Changes to a minibinder against a folate-pathway pyrophosphokinase

The starting design was a largely helical minibinder of 69 residues, and modelling could not place it reliably anywhere on its target, the 2-amino-4-hydroxy-6-hydroxymethyldihydropteridine pyrophosphokinase from the Bacteroidota/Chlorobiota group. Nothing here was measured experimentally: the structures and the effects on binding are all computational predictions.

Target sequence: MPLRTVLLSLGSNLEPRRERIHEAMTAIAAEILSDCRPSSLYETDPVGYTDQPAFINAALVGTTDLEPEEVHRRCKALEVRLGRTKRERWREREIDVDVILITDVVIGTDALEIPHPRMQERRFVLQPCAEVAPFMIHPILGRSVEDLLARCPDTSAVKVVDSPPVLSPHAHP

Starting binder sequence: RLMTPEERARYAWEPMQWYVRQFFRQRGLEREKDELFAAIGIEAPENDEEFSRAKRRLFNEFQRRLRRR

Predicted complex (target, then binder):
Amino acid sequence: MPLRTVLLSLGSNLEPRRERIHEAMTAIAAEILSDCRPSSLYETDPVGYTDQPAFINAALVGTTDLEPEEVHRRCKALEVRLGRTKRERWREREIDVDVILITDVVIGTDALEIPHPRMQERRFVLQPCAEVAPFMIHPILGRSVEDLLARCPDTSAVKVVDSPPVLSPHAHP
Amino acid sequence: RLMTPEERARYAWEPMQWYVRQFFRQRGLEREKDELFAAIGIEAPENDEEFSRAKRRLFNEFQRRLRRR
Repeated sequence: MPLRTVLLSLGSNLEPRRERIHEAMTAIAAEILSDCRPSSLYETDPVGYTDQPAFINAALVGTTDLEPEEVHRRCKALEVRLGRTKRERWREREIDVDVILITDVVIGTDALEIPHPRMQERRFVLQPCAEVAPFMIHPILGRSVEDLLARCPDTSAVKVVDSPPVLSPHAHP
Repeated sequence: RLMTPEERARYAWEPMQWYVRQFFRQRGLEREKDELFAAIGIEAPENDEEFSRAKRRLFNEFQRRLRRR
């Protein structure tokens, strides 16, 4: 496969949220993507009286020669691995790792959608993505991530709460 | 802990350059990449004003070369 740029979105609403994001990004950089660039960490304001914990969201951009389906499979396997290693019975989201865009890739199967559906409607996805890949083009909408953010109808507050994690460079074979 | 304005400008500039470099690398257009970066200059911005100018120059050159393709 030719080398492609991959944009991922990460999220966690189960403490320790920042550490879970950092752990996931480190694993991705070691096992899935090369030349990774993490976003800052963001928090979405709670809506109304919901008792759900607020999410920490972030983005990660990097490159790979893996097939899009393999990238997705590894991301989902990572979600399971990082959730299971905590030995929790709760069904809260320890870590979500979603494929948002892969350069020039359009896939619309039951198992995998790239570009990620409704990414253009979710400020908590677009804000971190625009920090690290503002010029990346949505292949269906024909708009950059930065332009999608400017047009995003979601008005939820999305605020920077931490600097980008420092990722280890060591694990690339 | 949040980044200083200087750190933010420098950090925000890196991913933009990285994306443009990868875009050309992935398409075998190394010469066009070199020409683009030579035309805009590659000095890291040290504040928000410099960043805005650098971003605009990079984006304009990137878009101009995309249209020629």

Each step was made on the best design so far, called the reference, and was judged against it. The first changed the binder's Lys55 to Ala, in helix 3, where no contacts could be assigned to the lysine. This was expected to hurt binding. The variant had no dependable pose either, so no particular interaction explained the result, and Lys55 stayed.

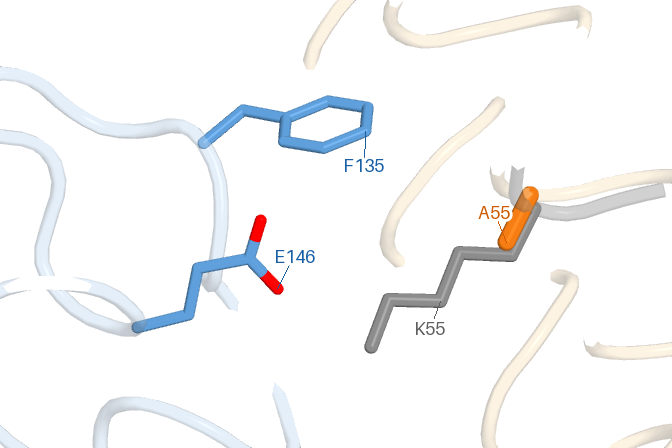
Lys55 to Ala near the target's Phe135 and Glu146, with the old side chain in gray, the new one in orange and target residues in blue. Only one of the repeated predictions is pictured each time, with dashes for its possible hydrogen bonds; the text counts only contacts that most of the models share.

The next step changed Leu2 to Pro in the binder's N-terminal loop and Arg27 to Lys in helix 1, neither with a known partner. Computed binding stayed about level. The binder still had no settled position, and neither change was kept.

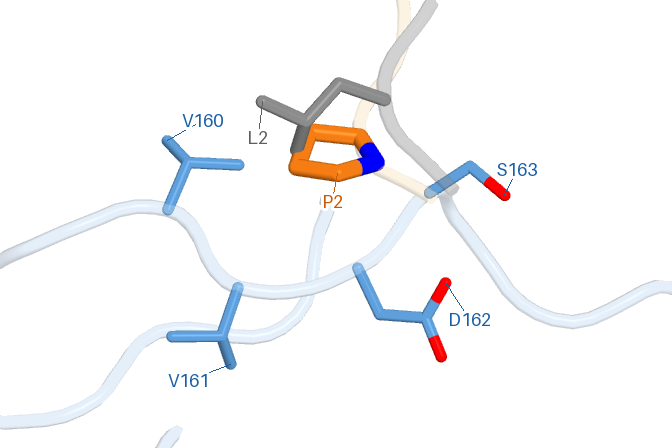
Leu2 to Pro, with the target's Val160, Val161, Asp162 and Ser163.

Arg1 to Leu, at the tip of that loop, was then paired with Trp18 to Ser in helix 1. Again, the old residues had no assignable contacts. The pair was predicted to weaken binding and was dropped. Losing a large aromatic side chain could have cost useful packing surface, but with two changes and an uncertain pose, that was a guess.

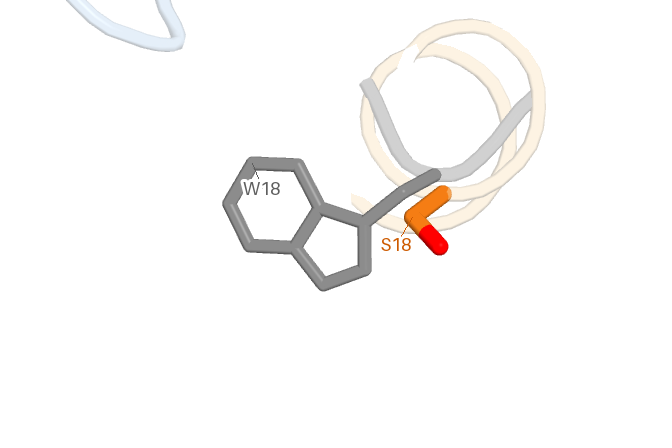
Trp18 to Ser, with the old binder laid onto the new pose and no target residue near enough to draw.

The fourth step changed only Phe59 to Arg, in helix 3, where the phenylalanine had no established partner. The modelled interface improved greatly, and this became the reference. The binder now had a defined pose, with Arg59 lying against the target's Phe135 and Glu146 and forming a salt bridge to the glutamate. Arginine probably suited the spot because its long stem can cover an aromatic ring while its charged tip reaches an acid.

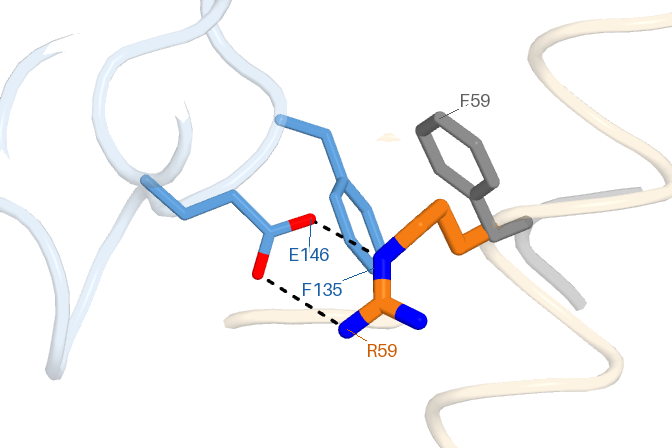
Phe59 to Arg, with the target's Phe135 and Glu146.

Glu14 to Gln and Pro15 to Asn came next, side by side in helix 1. Glu14 had made a salt bridge with the target's Arg37, and Pro15 had rested against Arg37 and Val132. Computed binding went up, and both changes were carried forward. Gln14 and Asn15 each hydrogen-bonded to Arg37, and Asn15 also bonded to the target's Glu131 backbone while still touching Val132. The binder's Trp18 gained a hydrogen bond to the backbone of the target's Asp35, although Met3 lost the target's Ser163 and Lys55 lost its Phe135 and Glu146. Asparagine's amide can both donate and accept hydrogen bonds, which plausibly suited this polar site, and removing proline may also have eased the helix.

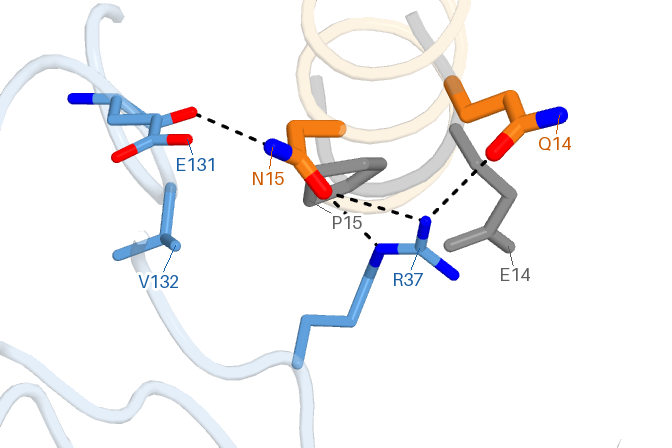
Pro15 to Asn and Glu14 to Gln, with the target's Arg37, Glu131 and Val132.

The following step changed Met3 to Asn and Gln26 to Tyr. Met3, in the loop, had leaned on the target's Pro164; Gln26, in helix 1, had touched its Leu3 and Arg4 and hydrogen-bonded to Thr5. The modelled interface deteriorated sharply, and the reference stood. Tyr26 spread over the target's Pro2, Leu3, Arg4 and Thr103 and bonded to Arg4, but Asn3 held nothing steadily. The binder's Arg1 also lost its main-chain pairing with the target's Ser163, and Leu2 left the target's Val161. A loosened N-terminal loop may have been the cause, though the changes were not separated.

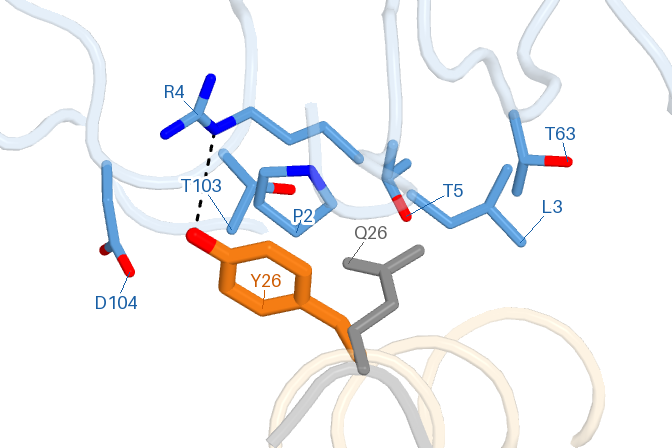
Gln26 to Tyr, with the target's Pro2, Leu3, Arg4, Thr5, Thr63, Thr103 and Asp104.

Gln14 to Glu was then tried alone, replacing the amide that hydrogen-bonded to the target's Arg37. Predicted binding was essentially unchanged, so Gln14 remained. The glutamate restored the salt bridge, and the binder's Asn15 packed against Arg37 as well. Since either residue served at position 14, the earlier gain most likely came from Pro15 to Asn.

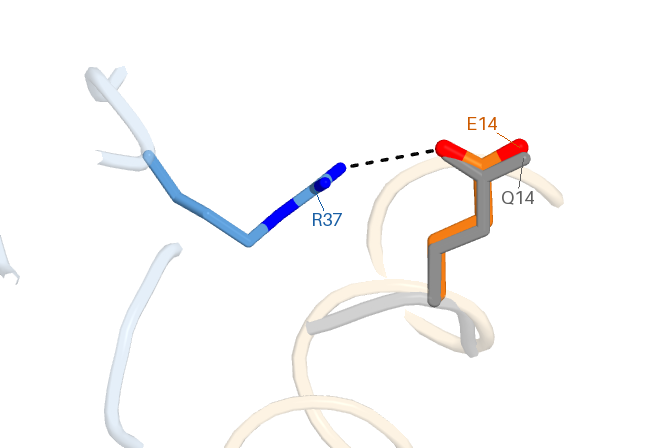
Gln14 to Glu, with the target's Arg37.

Next came Asn15 to Phe, at the residue that hydrogen-bonded to the target's Arg37 and Glu131 backbone and touched its Val132. Computed binding went down steeply, and the change was discarded. The ring lay against Arg37, Val61 and Val132 but could make neither hydrogen bond. The binder's Gln14 also lost its bond to Arg37, and Trp18 its bond to the target's Asp35 backbone. Hydrophobic bulk apparently could not replace a small polar group here, and it disturbed the neighbours too.

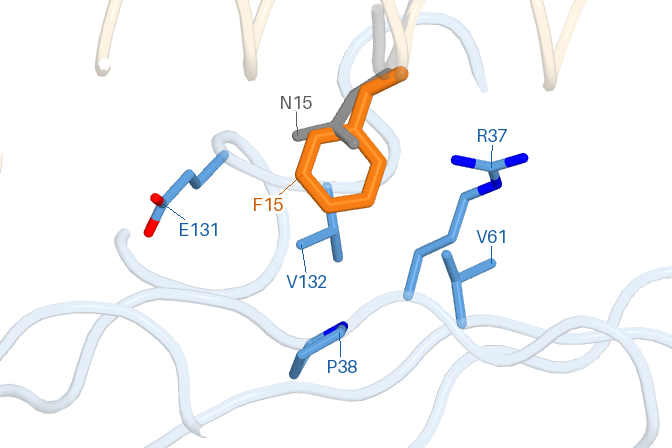
Asn15 to Phe, with the target's Arg37, Pro38, Val61, Glu131 and Val132.

The ninth step combined Arg1 to Gly, Phe23 to Thr in helix 1 and Phe51 to Leu in helix 3. Arg1 had hydrogen-bonded through its backbone to the target's Asp162 and Ser163, while neither phenylalanine had lasting target contact. The combination was predicted to strengthen binding and became the reference. Gly1 kept the backbone bonds, and Thr23 and Leu51 stayed clear of the target. The binder's Lys55 regained its packing on the target's Phe135 and its salt bridge with Glu146, while Arg27 lost a salt bridge to the target's Asp104. The smaller side chains may have let helix 3 settle differently, but no single change could be credited.

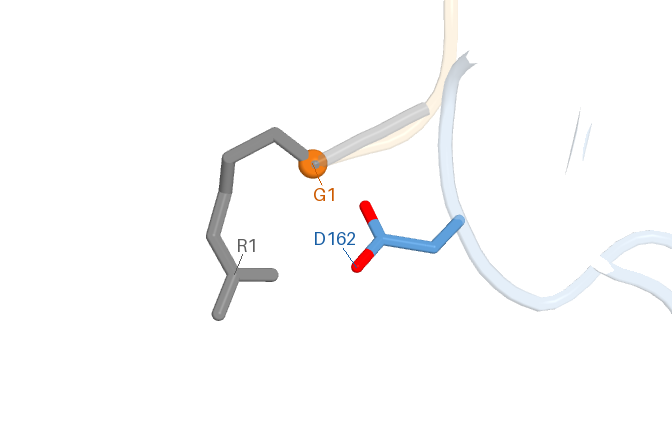
Arg1 to Gly, with the target's Asp162.

Asn15 to Met, Tyr19 to Trp and Leu58 to Phe were then made together. Asn15 had held the target's Arg37, Glu131 and Val132; Tyr19, in helix 1, had covered its Thr5, Phe135 and Met136; and Leu58, in helix 3, had touched Phe135. The set was expected to hurt binding badly and was not kept. Met15 retained packing without the hydrogen bonds, Trp19 lost Thr5, and Phe58 still met Phe135. The binder's Trp18 gained a hydrogen bond to the target's Asp35, but Tyr11 and Gln14 lost the target's Arg37, and Met16 its Pro134. This echoed Asn15 to Phe, although the two enlarged residues could also have contributed.

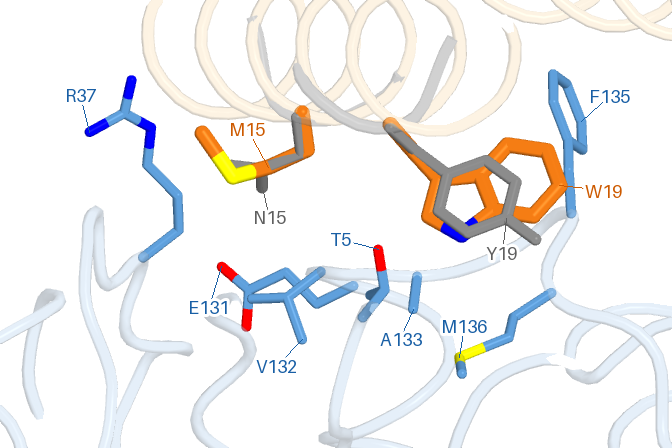
Tyr19 to Trp and Asn15 to Met, with the target's Thr5, Arg37, Glu131, Val132, Ala133, Phe135 and Met136.

Another step joined Asn15 to Lys, Gln26 to Arg and Leu58 to Phe. The old residues had met the target at Arg37, Glu131 and Val132, at Leu3, Arg4 and Thr5, and at Phe135, respectively. The modelled interface deteriorated severely, leaving the reference in place. The binder could no longer be placed reliably, so there were no new contacts to read. Repulsion was a plausible reason, as positive charges had been put beside the target's Arg37 and Arg4.

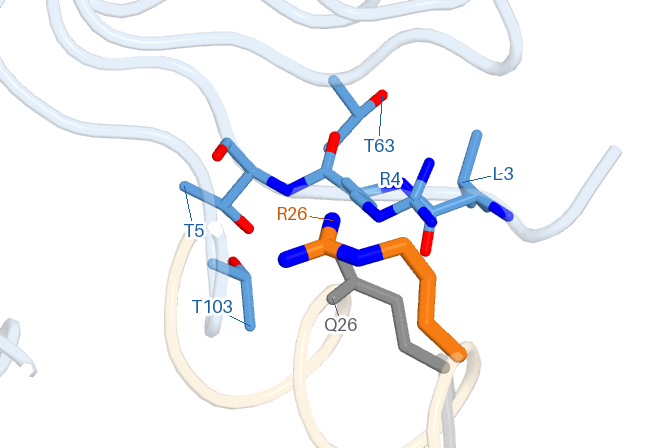
Gln26 to Arg, with the variant laid onto the earlier design's pose beside the target's Leu3, Arg4, Thr5, Thr63 and Thr103.

Gly1 to Thr followed, at the residue whose backbone bonded to the target's Asp162 and Ser163. Computed binding hardly moved, and glycine was retained. Threonine made the same bonds, as arginine had, suggesting that this position worked through its main chain.

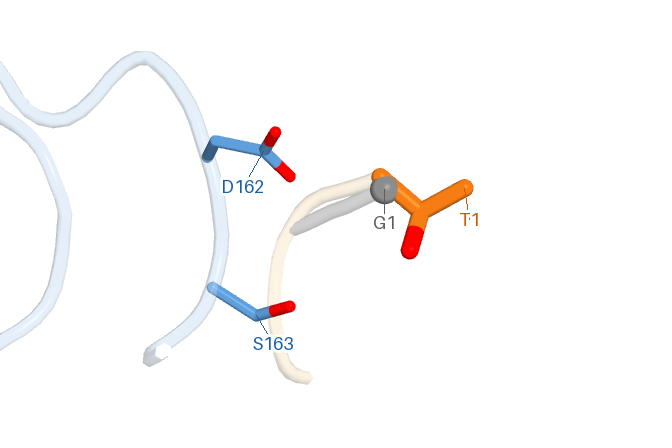
Gly1 to Thr, with the target's Asp162 and Ser163.

Leu2 to Met was then combined with Arg25 to Ala and Arg27 to Gly in helix 1. Leu2 had lain along the target's Val160, Val161 and Asp162, whereas Arg25 had only grazed its Leu3 and Asp35, and Arg27 its Asp104. The modelled interface was about as good as before, and the reference was unchanged. Met2 still covered both valines, and Ala25 and Gly27 made no persistent contact. The arginines seemed dispensable, and another hydrophobic chain seemed adequate at position 2.

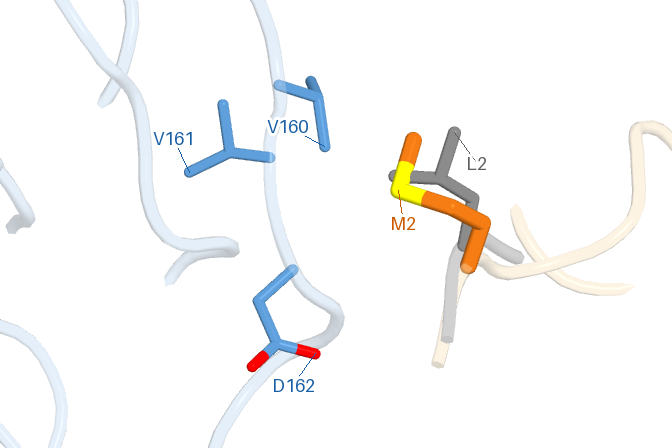
Leu2 to Met, with the target's Val160, Val161 and Asp162.

The next step changed Tyr19 to Phe and Gln26 to Trp. Tyr19 had packed against the target's Thr5, Phe135 and Met136, and Gln26 had touched its Leu3 and Arg4 and bonded to Thr5. The pair was expected neither to help nor to hurt, and was not adopted. Phe19 kept the same partners, so the hydroxyl appeared unnecessary. Trp26 covered the target's Pro2, Leu3, Arg4 and Thr103 and bonded to Asp104. This tolerance of a large ring pointed to Met3 to Asn as the likelier cause of the loss seen with Tyr26.

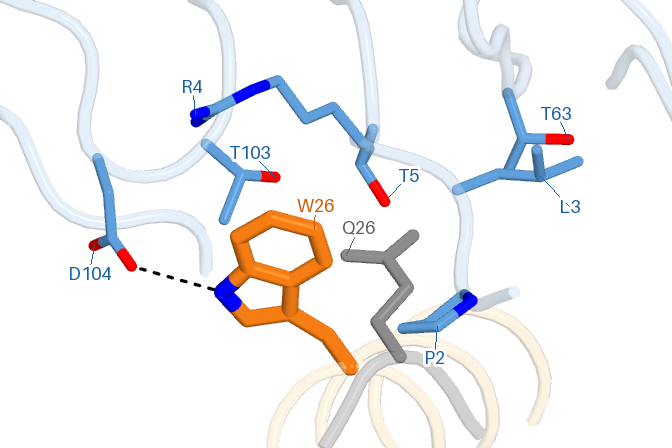
Gln26 to Trp, with the target's Pro2, Leu3, Arg4, Thr5, Thr63, Thr103 and Asp104.

Tyr19 to Leu, Lys55 to Pro and Leu58 to Phe were then tried together. All three old residues had touched the target's Phe135, with Tyr19 also reaching its Thr5 and Met136, and Lys55 pairing with its Glu146. The changes were predicted to weaken binding greatly and were rejected. Leu19 lost Thr5 and lay along the target's Ala133 to Met136, Phe58 stayed on Phe135, and Pro55 had no stable contact. The binder's Tyr11 also came off the target's Arg37. Proline removed a salt bridge and may have distorted helix 3. Phe58 had appeared in three poor variants, but never alone, so its share remained unknown.

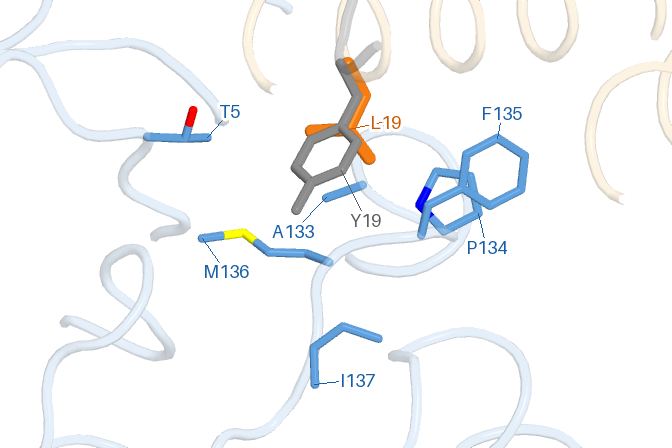
Tyr19 to Leu, with the target's Thr5, Ala133, Pro134, Phe135, Met136 and Ile137.

The best design overall was the reference from the ninth step, carrying Arg1 to Gly, Glu14 to Gln, Pro15 to Asn, Phe23 to Thr, Phe51 to Leu and Phe59 to Arg. Its computed binding was far above that of the start, and its interface was modelled with confidence.

Final binder sequence: GLMTPEERARYAWQNMQWYVRQTFRQRGLEREKDELFAAIGIEAPENDEELSRAKRRLRNEFQRRLRRR

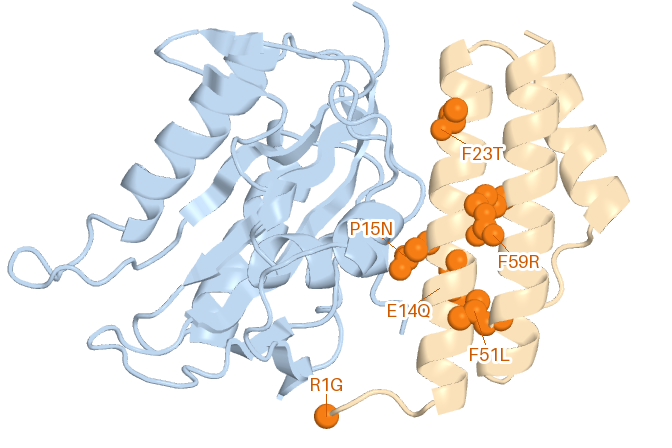
The whole final complex, with the target in pale blue, the binder in pale orange and the side chains that differ from the start as orange spheres.

For this target, the predictions favored a binder that surrounded its Phe135 with the nonpolar parts of Met16, Tyr19, Val20, Lys55, Leu58 and Arg59, with long, positive side chains at 55 and 59 reaching the target's Glu146. They favored a small amide at binder position 15 for the target's Arg37 and Glu131 backbone, Gln or Glu at 14, and Tyr or Phe at 19. In the final model, the binder's Trp18 covered the target's Thr5, Asp35, Arg37 and Val61 to Thr63, flanked by Tyr11 on the target's Arg37 and Gln22 on its Asp35. Along the target's Val160 to Pro164, the preference was for backbone pairing at binder position 1 and hydrophobic side chains at 2 and probably 3, while positions 25 to 27 allowed more latitude. The clearest thing to avoid was hydrophobic bulk at 15. On evidence from combined changes only, the predictions also disfavored positive charge at 15 or 26, a short polar residue at 3, proline at 55 and phenylalanine at 58.